# Antibody substitutions at a surface of FosA

A lone histidine marked the binding site on the target, glutathione transferase FosA from Chlorobiaceae. It lay in a loop, near helices bearing both acidic and hydrophobic side chains. The binder was an antibody Fv. All structures and outcomes described here were computed, and none was measured.

Target sequence: MRRPKLTGINQITLRVNDMRVAEEFYVELLGFHVDRRAGANIVYLRINSDLLVLVKAETPGMAESRDIRVDHFGFRLSTDVEVDDAAAFLEDQGVHMVTRPANRREGRAFFVMDPDGNLVEFYSMKSRGSEAPQEIDTTSAARQAAEVRKSLSSESEQPKPRRSRK

Starting design: VH: QVQLQQSGAEVKKPGESLKISCEASGYDFTDFRIGWVRQMPGKGLEWMGIIYPKNFETRYSPPFQGQVTITADRSITTAYLEWSSLKASDTAMYYCARRPALKPNPRLNPWGQGTLVTVSS VL: DIQMTQSPDSLAVSLGERATINCESSQTLLYSSTGFNLLAWYQQKPGQPPKLLISWAFTRASGVPDRFSGSGSGTSFTLTISSLQAEDVAVYYCQQAYSDPFTFGQGTRLEIK

Backbone model:
């Protein structure tokens, strides 16, 4: 009996409402490289061996309009200083800051919203060498993300078309 | 430290030309847009128009289209607001403000300190 | 152009009391694919340029005290100062960034009662 020999989580695919707007965020601001395109509706982005695939949504939607099973995803930076520098850069570029850099048990982090309303984390890990601790407190990160999403959902936004005439 | 430094106050007569400046520092000038806002004495804020120094694209609010010219000089990281023939009704405080290039974006930050333009006979 | 209408035009509030300023837009500012409202609030003190208080209808700019909060969605928005301080005497403007040209509300003057 043999377990699979996994080497990491190396891909995520996002549905996007507007491909140009998503590429501005992920390619122009975050520095992902365009690996290839499959027609007008799919773009494969890469940082090293990691893939971020953008797929144009058939129907416009908002991240919070579903039973959310993926709370957020994140991009790791090497140092706390780089986390602070990234937050300053993204805020200055007008990215929707959800939280600003703060220390937590496992490192330093902040959260933003991408153009499609996905919650995106930027973080560093406390280091005792070249490796991150295996015992990262995922409860702390999940709780912080949940509080941010509750803050967003408590605003009275309406994904359905509004009836402005009666 | 991102800054927008505007040129000094101006006193002019009707019919004269004027060009006021907004010098940017502390960031890459071609990565942001610069907008101009008028505030008439005792009145509110009025959006005049905007320039993107990367490609010199400009847009004007309808009341200001054809009334002013917005330009930029990338070599000295400066945006300009220019009148070819001032009117007394141009008496106002004029602000520049920085807008992120990423759209959509509701943010104007920072603002210049303002340039008071007084036009009287 | 999107018209922005503030109410009231002026307001006097006692120190430590709540101040509420309303802003109405002539069309929705909700960016329909994201749930984001493209609205900002600015504070202008006498003799000073405007200062960004709130972007995205709800998000305080860095360094803005917690007593300032934004709410609302679509066409109706509110700026609230939960406990008025003396330094909050200013004119407050809402501004839409949904479409060019940007437009501002006419302003609300806030004074100490």
């Amino acid at each position: 009996m043999r377990r699979p020999k996994l080497t990491g989580i190396n891909q995520i695919t996002l549905r996007v409402n507007d491909m140009r707007v998503a590429e501005e965020f992920y390619v122009e601001l975050l520095g992902f490289h365009v690996d290839r395109r499959a027609g007008a509706n799919i773009v494969y982005l890469r940082i090293n061996s990691d893939l971020l695939v953008l797929v144009k949504a058939e129907t416009p939607g908002m991240a919070e309009s579903r039973d959310i099973r993926v709370d957020h995803f994140g991009f790791r930076l090497s140092t706390d200083v780089e986390v602070d520098d990234a937050a300053a850069f993204l805020e200055d570029q007008g990215v929707h800051m959800v939280t600003r850099p703060a220390n937590r048990r496992e490192g330093r982090a902040f959260f933003v919203m991408d153009p499609d309303g996905n919650l995106v984390e930027f973080y560093s890990m406390k280091s005792r060498g070249s490796e991150a601790p295996q015992e990262i407190d995922t409860t702390s990160a999940a709780r912080q993300a949940a509080e941010v999403r509750k803050s967003l959902s408590s605003e009275s936004e309406q994904p359905k078309p509004r009836r402005s005439r009666k | 430290q991102v800054q927008l430094q505007q040129s000094g106050a101006e006193v002019k007569k009707p019919g004269e030309s004027l060009k006021i400046s907004c010098e940017a520092s502390g960031y890459d000038f071609t990565d942001f847009r610069i907008g101009w806002v008028r505030q008439m004495p005792g009145k509110g804020l009025e959006w005049m128009g905007i320039i993107y120094p990367k490609n010199f694209e400009t847009r004007y609010s309808p009341p200001f289209q054809g009334q002013v010219t917005i330009t930029a000089d990338r070599s000295i990281t400066t945006a300009y607001l220019e009148w070819s023939s001032l009117k007394a009704s141009d008496t106002a405080m004029y602000y520049c403000a920085r807008r992120p290039a990423l759209k959509p974006n509701p943010r104007l930050n920072p603002w210049g300190q303002g340039t008071l333009v007084t036009v009287s006979s | 152009d999107i018209q922005m209408t503030q109410s009231p035009d002026s307001l006097a509030v006692s120190l430590g009391e709540r101040a509420t300023i309303n802003c109405e837009s002539s069309q929705t500012l909700l960016y329909s694919s994201t749930g984001f409202n493209l609205l900002a609030w600015y504070q202008q003190k006498p003799g000073q340029p405007p200062k960004l208080l709130i972007s995205w209808a709800f998000t305080r700019a860095s360094g803005v005290p917690d007593r300032f909060s934004g709410s609302g969605s679509g066409t109706s928005f509110t700026l609230t100062i939960s406990s008025l301080q003396a330094e909050d005497v200013a004119v407050y403007y809402c501004q839409q960034a949904y479409s060019d040209p940007f437009t501002f509300g006419q302003g609300t003057r806030l004074e100490i009662k």

HC and LC mark the binder's heavy and light chains, and residues without either label belong to the target. Numbering is sequential along each chain, with no antibody scheme applied.

## 1. HC Leu102, LC Thr34 and LC Phe58

Following substitution of HC leucine 102 to phenylalanine, LC threonine 34 to leucine and LC phenylalanine 58 to leucine, predicted binding was worse than for the starting design. HC Leu102 had rested against Leu29 and LC Phe58 against Glu155, while LC Thr34 had only grazed the target. The mutant could not be placed reliably, so its contacts offered no explanation. It was set aside.

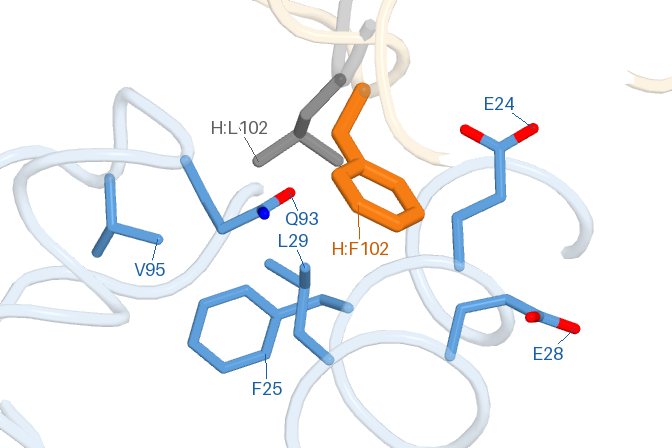
HC leucine 102 to phenylalanine, with the old side chain gray, the new one orange, and target residues including Phe25 and Leu29 blue. Dashes in these pictures mark polar contacts in a single prediction; only those that persist from model to model count as bonds in the text.

## 2. LC Trp56

The binder bearing LC tryptophan 56 to glutamate was predicted to engage the target far less tightly than the starting design, which was retained. The tryptophan, in CDR-L2, had packed against His96, and the mutant had no dependable pose. A negative charge was probably a poor replacement for a largely nonpolar ring against this loop.

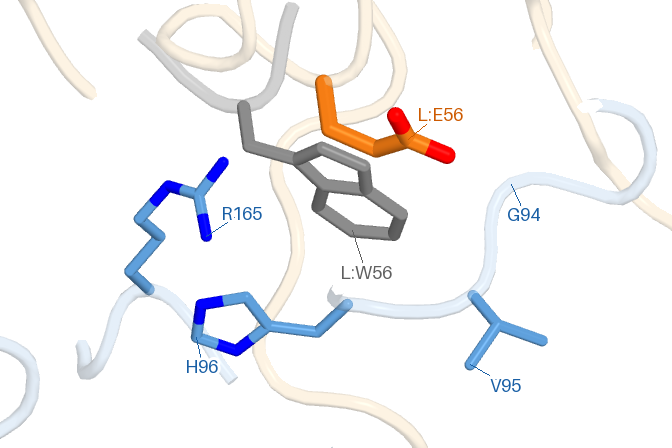
LC tryptophan 56 to glutamate, with Gly94, Val95 and His96.

## 3. HC Pro100, HC Lys103 and LC Ser32

Together, HC proline 100 to glycine, HC lysine 103 to arginine and LC serine 32 to proline made a predicted winner over the starting design. HC Gly100, in CDR-H3, gave up the proline's packing against Gln93 and Gly94, and the other two positions still touched the target only lightly.

The gains lay elsewhere: HC Lys54 formed a salt bridge with Glu28 and the HC Asp31 backbone hydrogen-bonded to Gln93, although HC Asn105 lost its hold on Gly94. Altered loop flexibility may have let the binder settle differently. All three substitutions were carried forward.

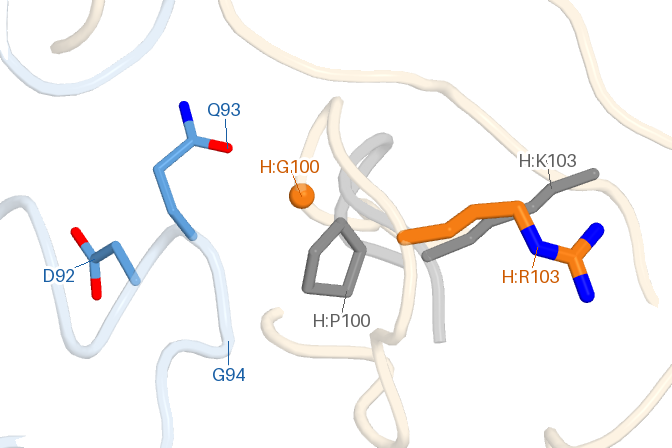
HC proline 100 to glycine and HC lysine 103 to arginine, with Asp92, Gln93 and Gly94.

## 4. HC Phe32, HC Pro104 and LC Ala61

Per the model, combining HC phenylalanine 32 to tyrosine, HC proline 104 to leucine and LC alanine 61 to lysine probably raised affinity over the best design so far. HC Tyr32, in CDR-H1, kept the ring against Asp92 and Gln93 and added a hydrogen bond to Asp92, whose carboxylate is a natural partner for a hydroxyl. HC Leu104 reached hydrophobic Val21, where proline had made no steady contact, and neighboring HC Arg103 gained a salt bridge with Glu24. LC Lys61 merely brushed Arg100. The contributions could not be separated, and all three substitutions were kept.

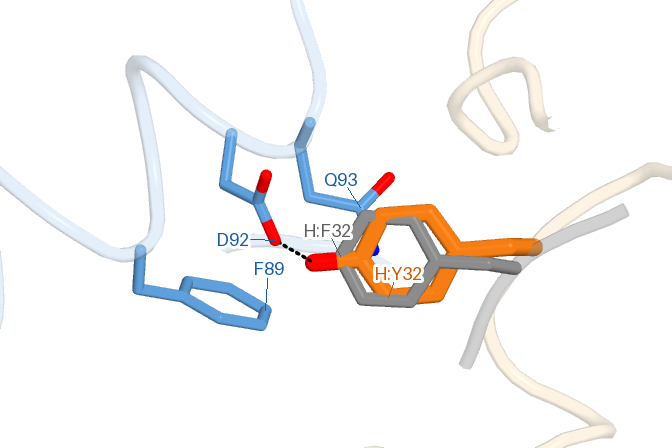
HC phenylalanine 32 to tyrosine, with Phe89, Asp92 and Gln93.

## 5. HC Tyr52, LC Tyr31 and LC Phe36

In the mutant with HC tyrosine 52 to glutamate, LC tyrosine 31 to tryptophan and LC phenylalanine 36 to tryptophan, predicted recognition was poorer than in the best design so far. HC Tyr52, in CDR-H2, had packed against Glu28 and hydrogen-bonded to it, whereas glutamate put two negative charges together, a plausible cost. LC Trp31 lost a light touch on Pro115, and LC Trp36 gained a hydrogen bond to His96 but left Leu152. The binder also shifted, breaking the bridge between HC Arg103 and Glu24. Nothing was kept.

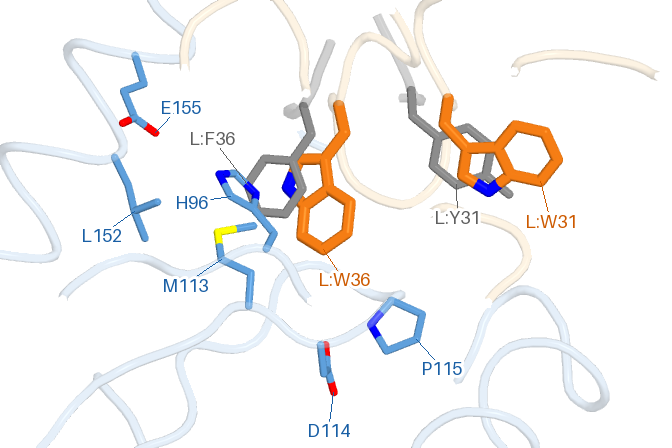
LC phenylalanine 36 to tryptophan and LC tyrosine 31 to tryptophan, with His96, Met113 and Pro115.

## 6. HC Tyr32, HC Leu102 and LC Gly35

Following HC tyrosine 32 to arginine, HC leucine 102 to alanine and LC glycine 35 to leucine, binding was expected to be far worse than for the best design so far. No trustworthy pose emerged, and the mutant was dropped. It lacked both the ring against Asp92 and Gln93 and the leucine that had covered Glu24, Phe25 and Leu29. Either loss could have mattered, as could added bulk near Ala63.

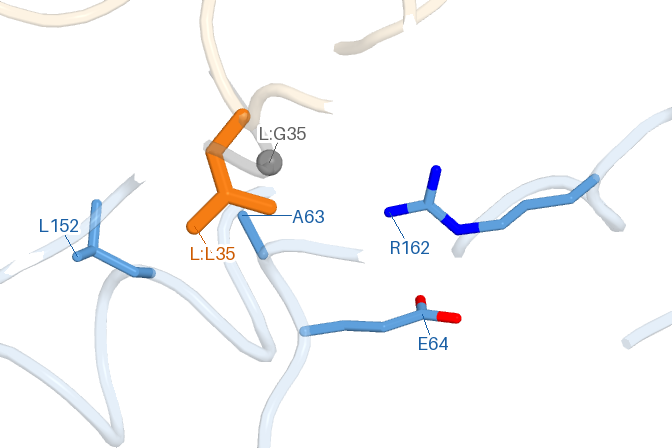
LC glycine 35 to leucine, with Ala63, Glu64 and Leu152.

## 7. LC Ser33, LC Phe36 and LC Trp56

The binder bearing LC serine 33 to alanine, LC phenylalanine 36 to tryptophan and LC tryptophan 56 to valine was modelled to bind about as tightly as the best design so far, which stood. LC Ala33 stayed against Asp116 but lost the hydrogen bond to the Pro115 backbone, and LC Val56 lost the contacts with Gly94 and His96. A new hydrogen bond from LC Trp36 to His96 may have compensated. In this combination, a small hydrophobic residue was tolerated where glutamate alone had been costly.

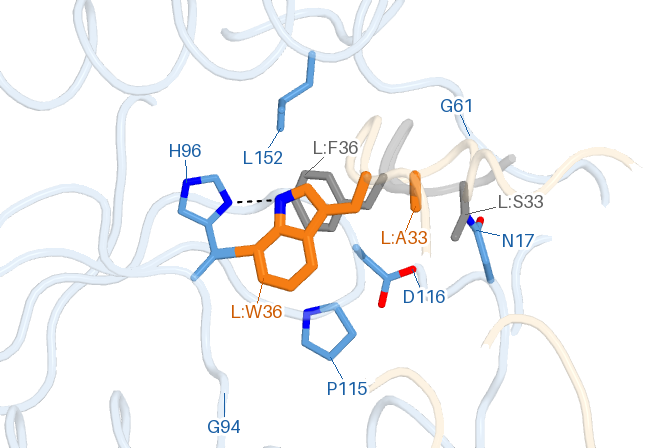
LC serine 33 to alanine and LC phenylalanine 36 to tryptophan, with His96, Pro115 and Asp116.

## 8. HC Tyr32, LC Gly35 and LC Ser62

The combination of HC tyrosine 32 to serine, LC glycine 35 to arginine and LC serine 62 to alanine was a predicted loser, falling far behind the best design so far. LC Arg35 gained a salt bridge with Glu64 and a hydrogen bond to the Leu152 backbone, and LC Ala62 packed against Arg100. However, HC Ser32 lost Asp92 and scarcely reached Gln93. In the shifted pose, the hydrogen bonds from HC Asp31 to Gln93 and HC Tyr52 to Glu28 also disappeared. The HC losses apparently outweighed the LC gains, and the mutant was discarded.

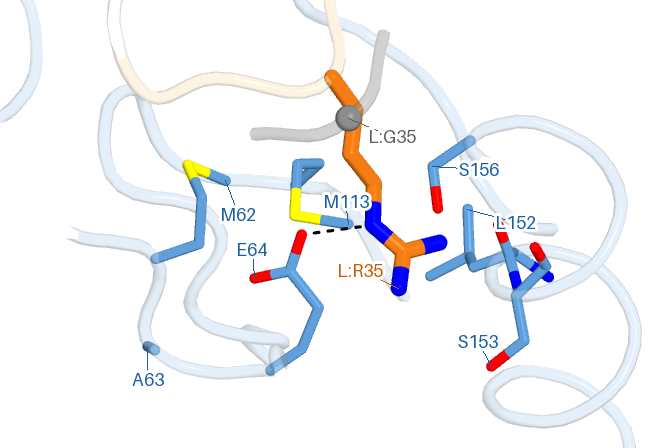
LC glycine 35 to arginine, with Ala63, Glu64 and Leu152.

## 9. LC Thr59

Per the model, LC threonine 59 to serine probably left affinity about level with the best design so far. This CDR-L2 threonine had only skimmed His96, Met97 and Arg100, and serine still skimmed His96, so the methyl group seemed to contribute little. Threonine was retained.

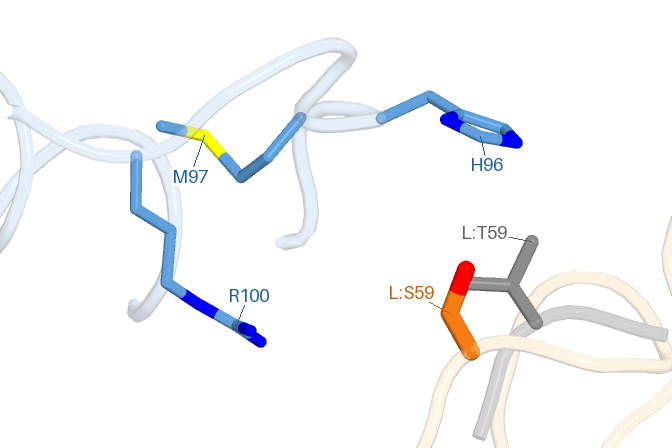
LC threonine 59 to serine, with His96, Met97 and Arg100.

## 10. HC Asn109

In the HC asparagine 109 to aspartate mutant, computed recognition roughly equalled that of the best design so far. A faint CDR-H3 contact with Asp92 became a close approach of like charges. The contacts did not explain why this carried no evident penalty. The substitution was not adopted.

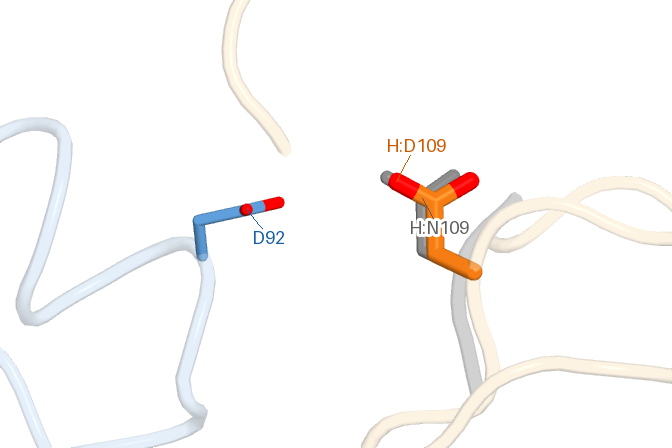
HC asparagine 109 to aspartate, with Asp92.

## 11. HC Asn105, HC Arg107 and LC Phe58

Following HC asparagine 105 to threonine, HC arginine 107 to alanine and LC phenylalanine 58 to tyrosine, the target was predicted to be bound about as well as by the best design so far. The HC substitutions removed hydrogen bonds to the backbones of Gln93 and Glu91, respectively. The binder moved, and LC Tyr58 exchanged packing against Glu155 for contact with Val148 and a hydrogen bond to His96. Gains and losses may have cancelled, and none of the three was carried forward.

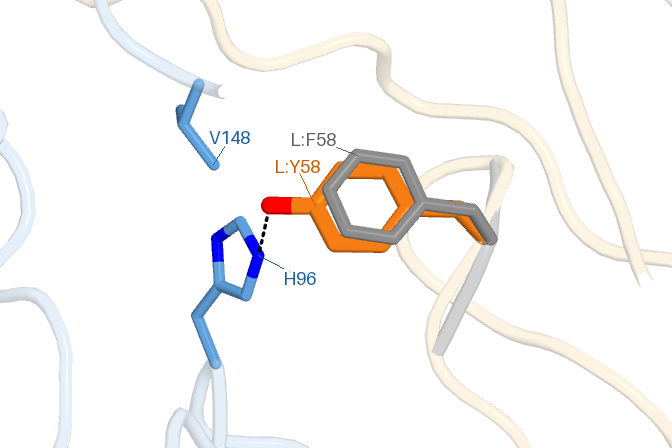
LC phenylalanine 58 to tyrosine, with His96 and Val148 and the old binder laid onto the new pose.

## 12. HC Tyr32, LC Phe36 and LC Thr59

The binder bearing HC tyrosine 32 to glycine, LC phenylalanine 36 to tyrosine and LC threonine 59 to lysine was predicted to bind far less tightly than the best design so far. Its placement was uncertain, and it was dropped. As in mutants 6 and 8, removing the ring beside Asp92 and Gln93 was a likely cause, though the LC substitutions, one at the contact with His96, Met113 and Leu152, could have contributed.

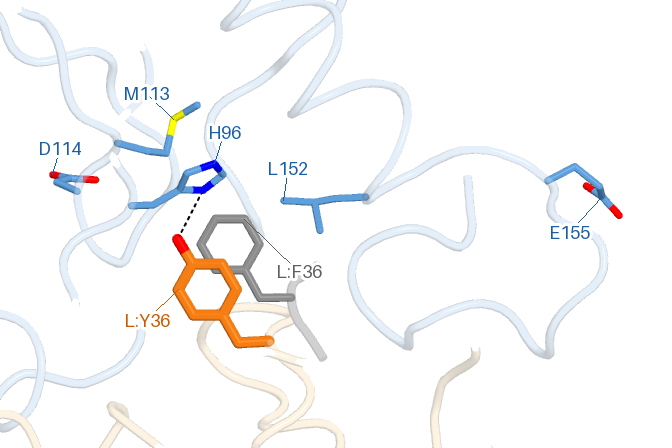
LC phenylalanine 36 to tyrosine, with His96, Met113 and Leu152.

## 13. HC Arg107

On its own, HC arginine 107 to asparagine was a predicted loser against the best design so far. Arginine had hydrogen-bonded to the Glu91 backbone and lain against Glu91 and Gly94. The shorter asparagine hardly reached Gly94, and HC Asn105 lost its packing there too. Reach probably mattered in this pose, whereas mutant 11 may have tolerated alanine because other contacts formed. Arginine stayed.

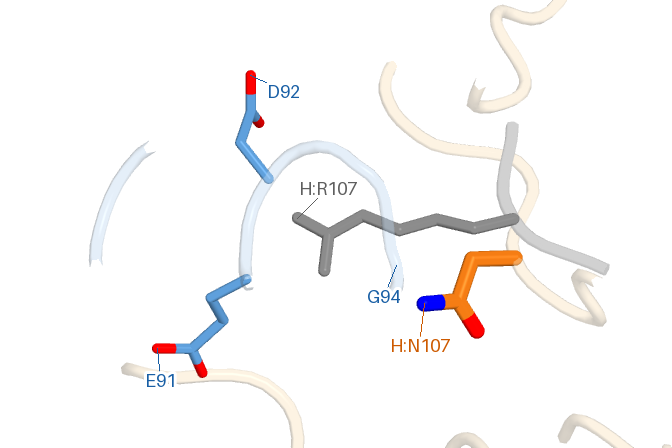
HC arginine 107 to asparagine, with Glu91, Asp92 and Gly94.

## 14. HC Leu102

Per the model, HC leucine 102 to tyrosine probably boosted affinity over the best design so far. Tyrosine gave up Glu24, kept Phe25 and Leu29, and extended to Val95 and Pro115, suggesting that it filled this hydrophobic patch more fully. HC Leu104 also gained packing against Pro115, and LC Trp56 traded its hydrogen bond to Gly94 for packing against Gly94 and Val95. The similar phenylalanine in mutant 1 had come with two other substitutions in an earlier background, so the hydroxyl's role remained unknown. Tyrosine was kept.

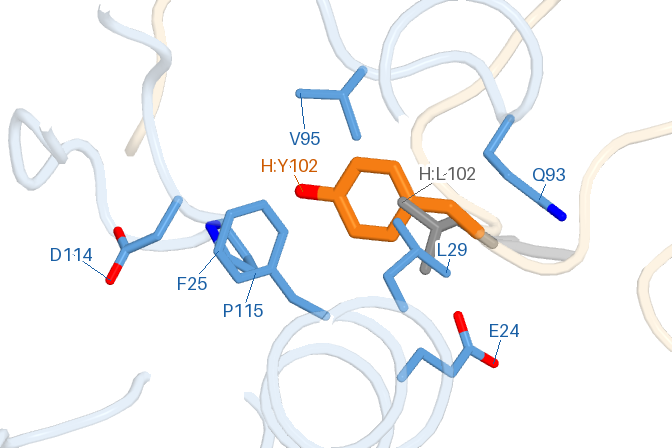
HC leucine 102 to tyrosine, with Phe25, Leu29, Val95 and Pro115.

## Final design and target preferences

Mutant 14, which included the substitutions of mutants 3 and 4, was the best overall. It had a confidently modelled interface and far better predicted binding than the starting design.

Final design: VH: QVQLQQSGAEVKKPGESLKISCEASGYDFTDYRIGWVRQMPGKGLEWMGIIYPKNFETRYSPPFQGQVTITADRSITTAYLEWSSLKASDTAMYYCARRGAYRLNPRLNPWGQGTLVTVSS VL: DIQMTQSPDSLAVSLGERATINCESSQTLLYPSTGFNLLAWYQQKPGQPPKLLISWAFTRKSGVPDRFSGSGSGTSFTLTISSLQAEDVAVYYCQQAYSDPFTFGQGTRLEIK

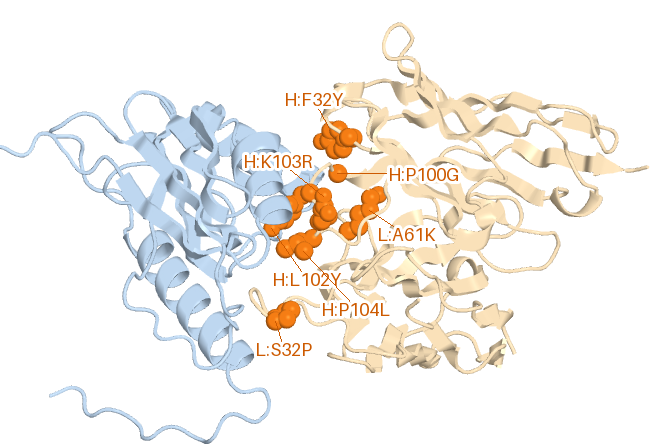
The final complex, with the target pale blue, the binder pale orange and side chains that differ from the start as orange spheres.

The predictions favored tyrosine at HC 102 over Phe25, Leu29, Val95 and Pro115, the only improvement traced to a single substitution. With less direct evidence, they favored hydrophobic HC Leu104 against Val21 and a hydrogen-bonding aromatic ring at HC 32 beside Asp92 and Gln93. The target's acids suited positive or hydrogen-bond-donating partners: HC Arg33 and HC Arg103 for Glu24, HC Tyr52 and HC Lys54 for Glu28, and HC Arg98 for Asp92. Around His96, aromatic LC Phe36 and LC Trp56 supplied packing, with some room for variation.

The predictions argued against glutamate at LC 56 and asparagine at HC 107, each tested alone. Combined substitutions also cautioned against an acid facing Glu28 and especially against replacing HC Tyr32 with a nonaromatic residue, which accompanied a large predicted loss every time.